Tuning a minibinder against MAGI-2

The target is a PDZ domain from MAGI-2, a scaffolding protein that organizes other proteins at cell junctions and synapses.

Target sequence: GSSGSSGYKELDVHLRRMESGFGFRILGGDEPGQPILIGAVIAMGSADRDGRLHPGDELVYVDGIPVAGKTHRYVIDLMHHAARNGQVNLTVRRKVLSGPSSG

The starting design is a minibinder of 93 residues: QSVVLESEEAPNLTVEIRDDRERGEVTLTAYIREDGLLDSQLLVLPREPGPYLIDLELRKPPRYTLAVEVTEDDVTVSLMDDGRELARVRLAQ

Modelled complex:
């Protein structure tokens, strides 16, 4: 069953690189344990045209490599590698509004 | 091989630039510290001759612009504030 549902879901988002990169900003990860978040989605950029990324999504994988608990720099290095390939697969975790608890 | 572009007139902003000739690309990463959080913007340009003007998204106000000049031999990046150059760096072979 669904026992223990956390109220989160994971989404896989595939982006192609444009001149401006992938079109989102990364926030957080300044200290160990601080989550890495999508900070903004740049208008008319790759992420915006795709439409699936939202500000506040927690970044958990970049091209299958886990980033939870990693630093901002670690994630930037992975994004540089992805940019060299012209595309990236992101896995984000998003809080799902499940409404008030049934109690 | 990367270089750093900074200015005392934009103390919270750092730009790293990498000229990746093997892949024919220029990568720029702007790091902005706001309200105790580090924020970054990754930019990748084709290594093709010409000027590029790239607006950096910052919290309001103001905006900064990167003026990037790519030639066969060099990449020059200038940090601009409304037409005024705050800092410049050149990556040469």

The site is a groove between a strand and a helix. The target's strand includes F24, R25, I26 and L27, and its helix includes H72, R73, I76, M79, H80 and R84. Loops carrying R17, S20, G21, G28 and D30 flank the groove.

All structures and binding changes here come from a computational model, not from observation. Each step mutates the running best, initially the starting design, and is compared with it. Mutated positions always belong to the binder.

Step 1. Compared with the running best, does the R23Q/L42A version bind the target better?

Prediction: No, binding declines. The mutations remove a positive charge from a binder loop and trim a leucine on strand 4. The model cannot place either the starting design or this variant reliably on the target, so contacts offer no explanation. Both mutations are dropped.

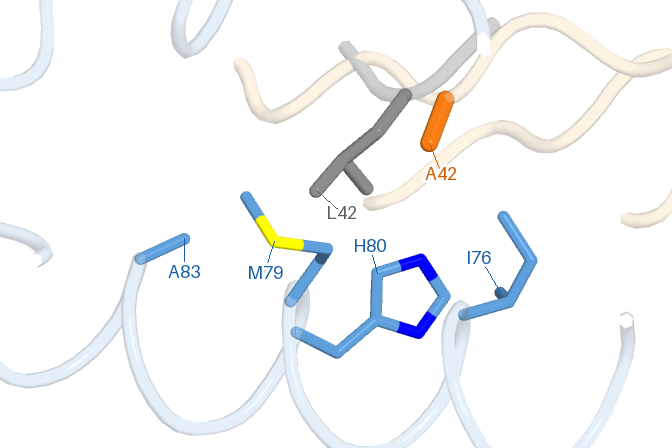
L42A near target I76, M79, H80 and A83, with the old side chain in gray, the new one in orange and target residues in blue. Only one of the repeated predictions is pictured each time, with dashes for its possible hydrogen bonds; the description keeps to bonds found in a majority of the models.

Step 2. Does the L37E variant retain, exceed or fall short of the binding of the running best?

Prediction: It falls short. A hydrophobic side chain on strand 4 becomes an acid. Losing a nonpolar surface could matter, but with the docking uncertain this is a guess. L37 stays.

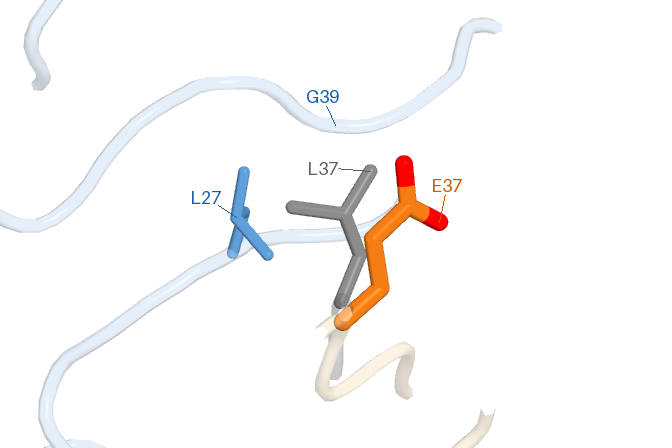
L37E with target L27 and G39, the old binder laid onto the new pose.

Step 3. Does T27Q/L42N make this a weaker binder?

Prediction: Yes, a weaker one. Strand 3 loses a branched threonine, a residue well suited to strands, and strand 4 trades leucine for a polar amide. There is no dependable model of the complex, and neither mutation can be singled out. The pair is discarded.

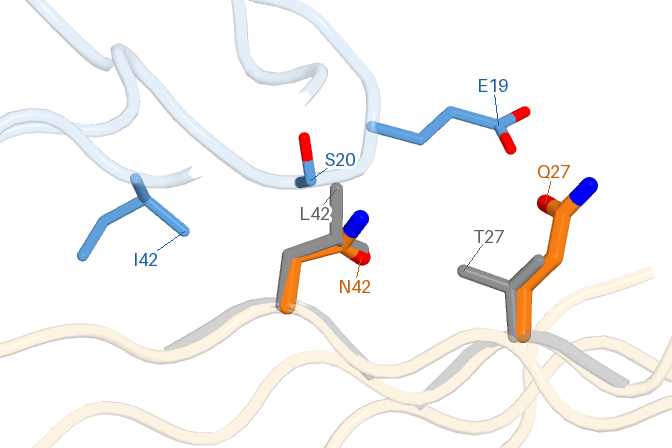
L42N and T27Q with target E19, S20 and I42, the old binder laid onto the new pose.

Step 4. Would L38F hurt the binder's grip on the target?

Prediction: Yes, it would weaken binding. This strand 4 position stays hydrophobic but gains a larger, flatter side chain. The binder's placement remains too uncertain to show why that costs anything, and L38 is kept.

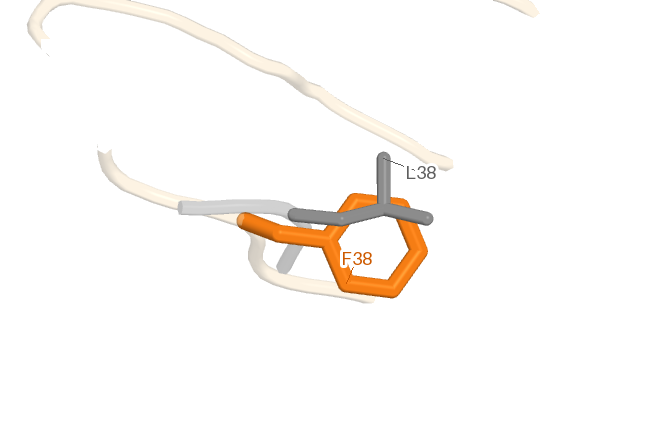
L38F, with the old binder laid onto the new pose and no target residue close enough to draw.

Step 5. Is binding worse or better with R23Q alone?

Prediction: Neither; it is about the same. The docking is still unresolved, and the running best does not change. Since this loop mutation makes little difference by itself, L42A is the likelier cause of the decline in step 1.

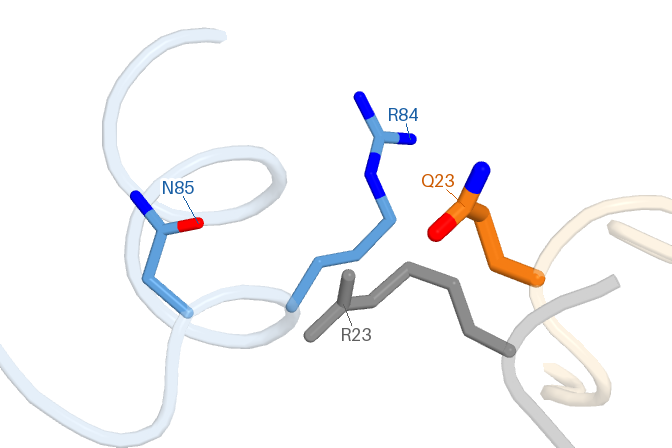
R23Q with target R84 and N85.

Step 6. Up, down or flat: how does Y31W affect binding?

Prediction: Down. Tryptophan puts a bulkier ring system on strand 3 and removes the tyrosine hydroxyl. Without a trustworthy pose, there is no telling whether either difference is responsible. The mutation is set aside.

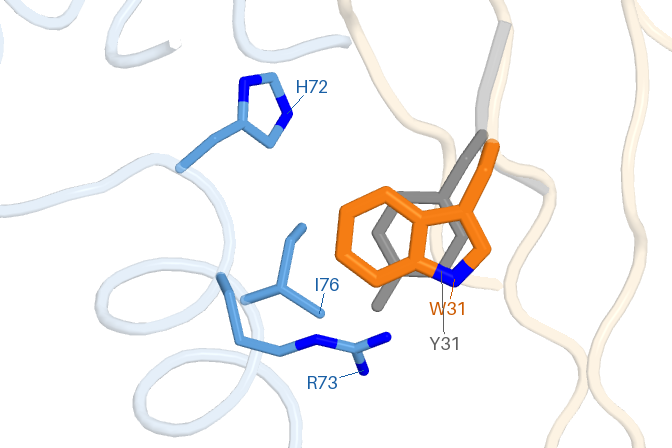
Y31W with target H72, R73 and I76.

Step 7. Does the R33A version improve on the binding of the running best?

Prediction: No, binding drops. A long, positively charged side chain on strand 3 shrinks to a methyl group. That would remove any pairing with an acid, though neither model is firm enough to show one. R33 remains.

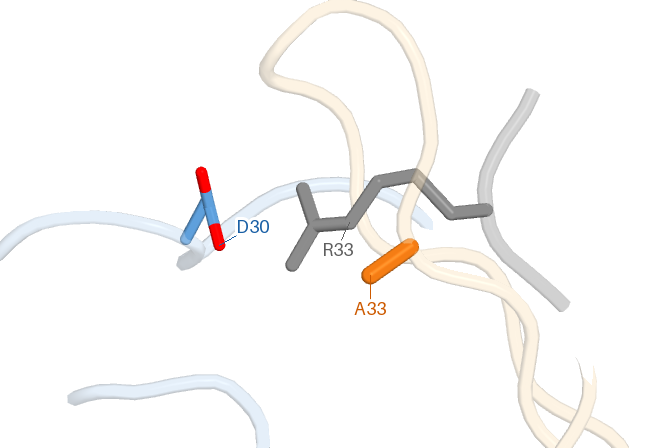
R33A with target D30.

Step 8. Does E25R match, exceed or fall short of the running best?

Prediction: It falls short. The mutation reverses a charge on strand 3. Added positive charge may suit this arginine-rich site poorly, but the uncertain docking leaves that unconfirmed. It is not carried forward.

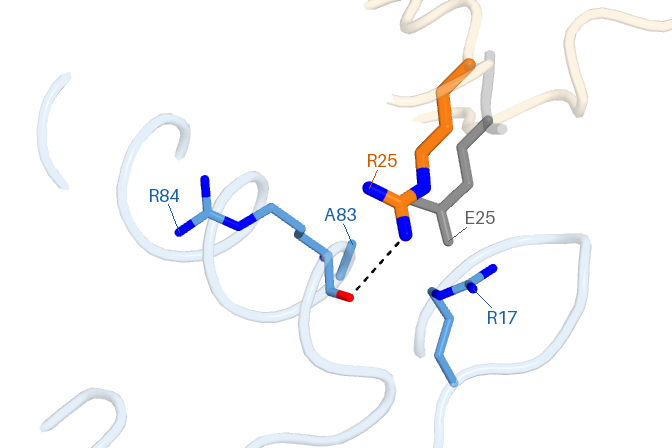
E25R with target R17, A83 and R84.

Step 9. Is the binder any weaker with L37Q?

Prediction: Yes, it is weaker. Again there are no reliable contacts to read. Neutral glutamine and charged glutamate both do worse than leucine here, which suggests that the loss of hydrophobic character matters more than charge. L37 stays.

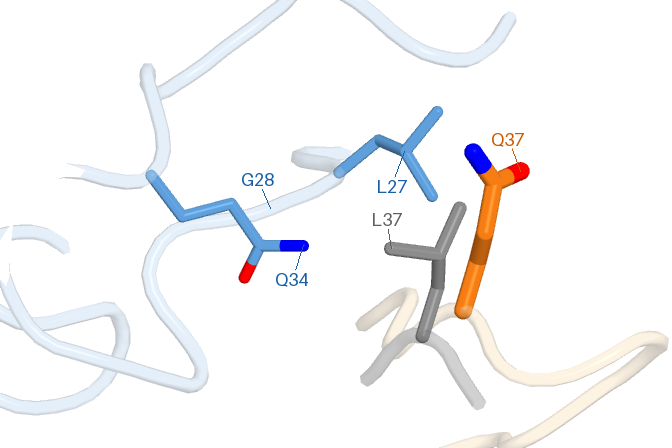
L37Q with target L27, G28 and Q34.

Step 10. Would S40L/E57H loosen the binder's hold?

Prediction: Yes, it would. A small hydroxyl side chain on strand 4 becomes bulky and nonpolar, while a loop loses an acid. The model finds no settled arrangement, and the two effects cannot be separated. Neither mutation is kept.

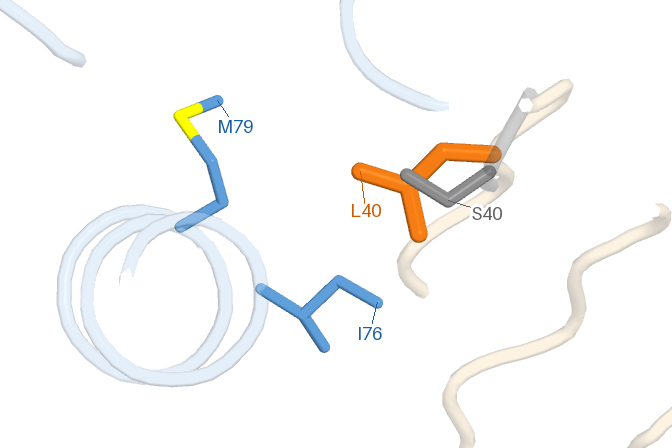
S40L with target I76 and M79, the old binder laid onto the new pose.

Step 11. Is binding worse or better with D39E?

Prediction: Far better. Where the aspartate version has no clear placement, the glutamate version docks in a defined way. On strand 4, E39 lies against target R25 and L27 and forms a salt bridge with R25.

The charge is unchanged, so the extra methylene probably helps by adding reach and nonpolar surface. Glutamate also suits strands better than aspartate does. The D39E design becomes the running best.

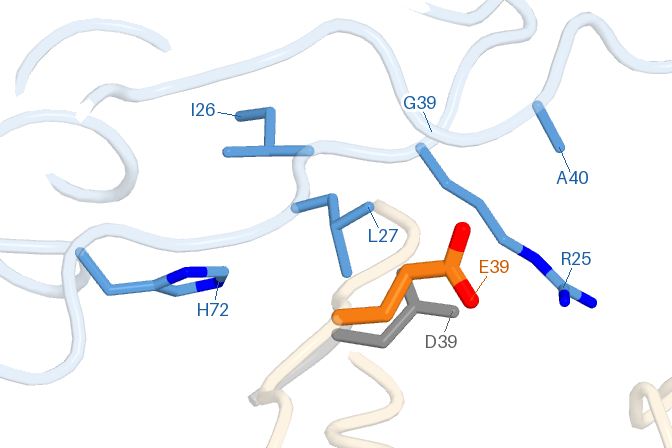
D39E with target R25, I26, L27, G39, A40 and H72.

Step 12. Does E25Y/S40A send binding up, down or leave it flat?

Prediction: Sharply down. In the running best, E25 forms a salt bridge with target R17. S40 pairs backbone to backbone with target I26, hydrogen bonds to H72, and rests against H72 and I76.

The variant loses its defined pose. Alanine can still make backbone bonds but has no hydroxyl to offer, and tyrosine cannot form the salt bridge. Either mutation could be responsible, and both are dropped.

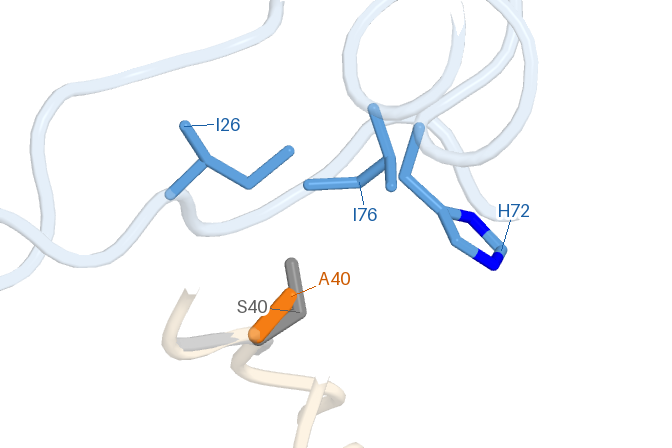
S40A with target I26, H72 and I76.

Step 13. Now that the running best carries D39E, does L38F improve binding?

Prediction: No, binding declines steeply. L38 makes a backbone hydrogen bond with target G28 and sets its side chain against H72. With phenylalanine, the binder no longer docks convincingly. The rigid ring may fit poorly beside H72 and disturb the strand pairing, which would also agree with step 4. Leucine stays.

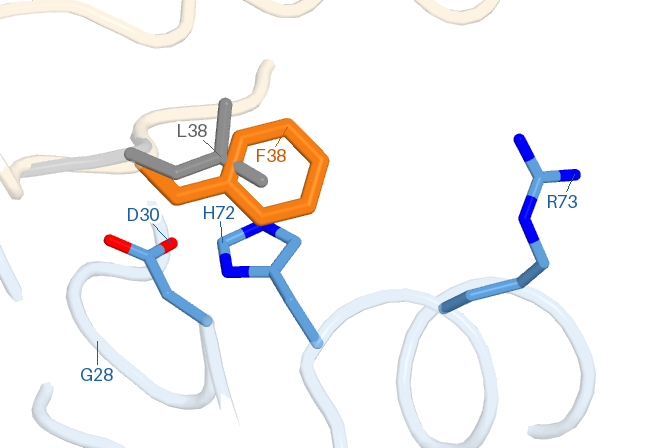
L38F with target G28, D30, H72 and R73.

Step 14. Does E16Y/L38A retain, exceed or fall short of the binding of the running best?

Prediction: It falls far short. E16, on strand 2, has a salt bridge to target R73 that tyrosine cannot make, and alanine removes most of the side chain that L38 lays against H72. The pose becomes uncertain. Position 38 may need leucine's particular size, but the loss of E16 could equally explain this result. The pair is rejected.

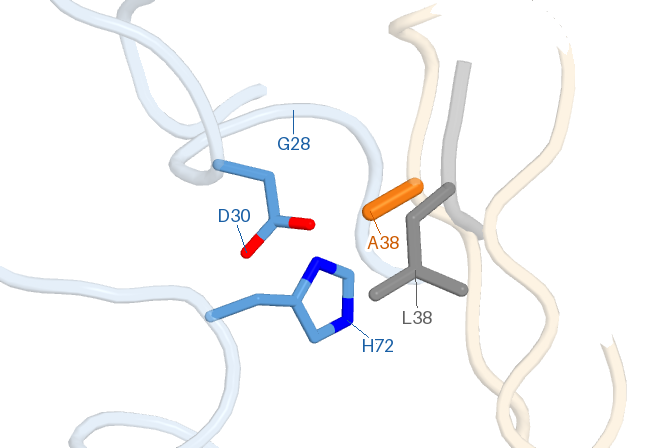
L38A with target G28, D30 and H72.

Step 15. Does R23H make this a weaker binder?

Prediction: Not weaker; stronger, in fact. In its loop, R23 leans on target R84 and hydrogen bonds to that residue's backbone. H23 keeps the contact but gives up the hydrogen bond. Elsewhere, binder I32 comes to touch target R25, and binder S40 loses its contact with I76.

A mostly neutral ring may be a better neighbor for R84 than another arginine. Glutamine also removes the charge and brings no gain in step 5, though that design has no settled pose, so charge relief is a tentative explanation. R23H joins the running best.

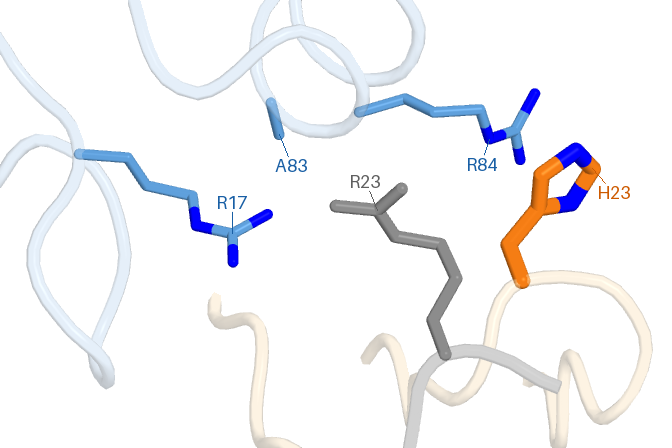
R23H with target R17, A83 and R84.

Step 16. Would E25L/Y31F hurt the binder's grip?

Prediction: No, it would greatly improve it. E25's salt bridge to target R17 gives way to L25 nestling against R84. Y31 rests on target H72 and hydrogen bonds to R73, whereas F31 only grazes H72, R73 and I76.

Elsewhere, binder V44 meets target G21, and binder I32 leaves R25. Binder R18 settles against H80, which also brings it near the like charge of R73.

The design gives up polar bonds yet gains overall, perhaps because leucine covers the nonpolar stretch of R84 and the binder seats differently. Neither mutation is tested alone, so the credit belongs to the pair. Both enter the running best.

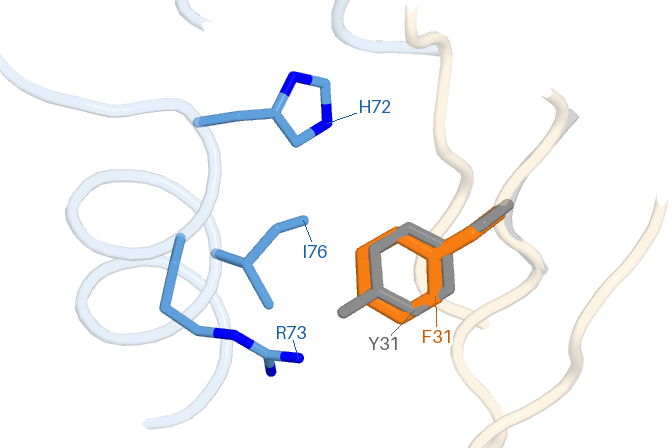
Y31F with target H72, R73 and I76.

Step 17. Is binding worse or better with D81Q?

Prediction: Neither; it is essentially unchanged. This strand 7 position has no lasting contact with the target as either aspartate or glutamine, which is probably why losing its charge matters little. D81 is kept.

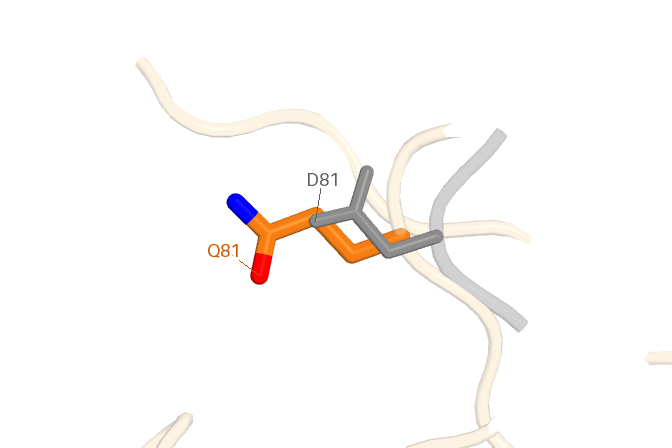
D81Q, with no target residue close enough to draw.

Step 18. Up, down or flat: what does A67D do to binding?

Prediction: Flat. Position 67, on strand 6, stays clear of the interface before and after. An added acid seems to bring no benefit without a target partner within reach, and the running best stands.

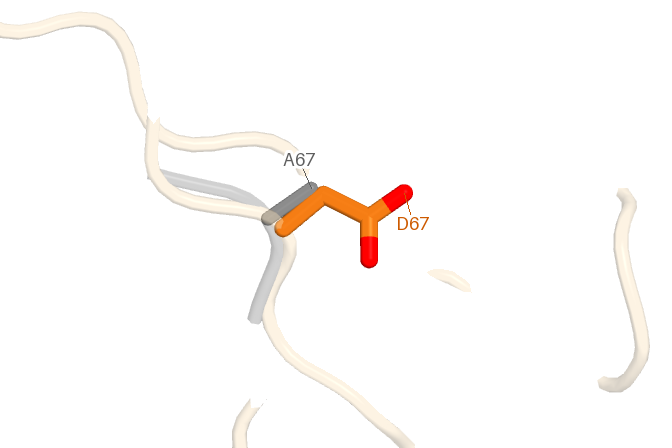
A67D, with no target residue near enough to be shown.

Step 19. Does the L43I/I54A version bind better than the running best?

Prediction: No, binding is on a par. On strand 4, L43 sits against target S20, while I43 only brushes it. Position 54, on strand 5, makes no consistent target contact in either form. Binder E39 regains its salt bridge with R25, which has lapsed in the running best. These small shifts may offset one another, and the pair is not adopted.

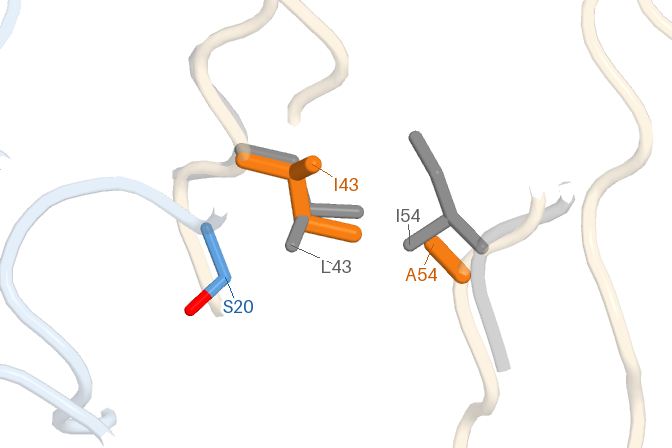
L43I and I54A with target S20.

The best design overall is the one from step 16, carrying R23H/E25L/Y31F/D39E. It is predicted to bind far better than the starting design, and its modelled interface is well defined.

Final sequence: QSVVLESEEAPNLTVEIRDDREHGLVTLTAFIREDGLLESQLLVLPREPGPYLIDLELRKPPRYTLAVEVTEDDVTVSLMDDGRELARVRLAQ

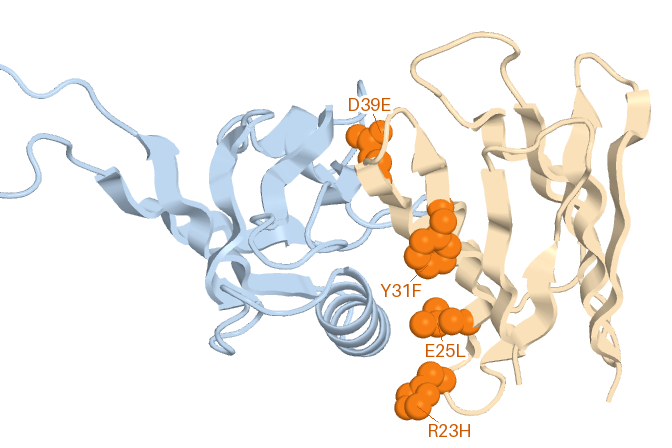
The whole final complex, with the target in pale blue, the binder in pale orange and side chains that differ from the start as orange spheres.

What does this target want from a binder?

The predictions favor a strand laid along the groove, with the backbones of binder L38 and S40 bonded to target G28 and I26. They favor leucine at 38, against target H72 and D30, and serine at 40, hydrogen bonding to H72, although S40 is only ever replaced alongside another mutation. The clearest single lesson is glutamate rather than aspartate at 39, lying across target R25 and L27.

Nonpolar side chains line the rest of that strand: binder L37 meets target L27, L42 meets M79 and H80, and V44 meets R17 and G21. Along the target's helix, binder T27 touches H80, while T29 touches I76 and hydrogen bonds to H80. Beside target R84, the predictions favor histidine at 23 and leucine at 25, the latter together with phenylalanine at 31.

Charged residues are best matched with a partner. In the final model, binder E16 pairs with target R73, binder D20 with R84, binder R18 with D77, and binder R33 with D30.

The predictions argue against phenylalanine at 38 and, more tentatively because the poses are uncertain, against polar residues at 37, alanine at 33 or 42, tryptophan at 31 and arginine at 25. The mutations tried away from the interface, at 54, 67 and 81, bring no predicted gain.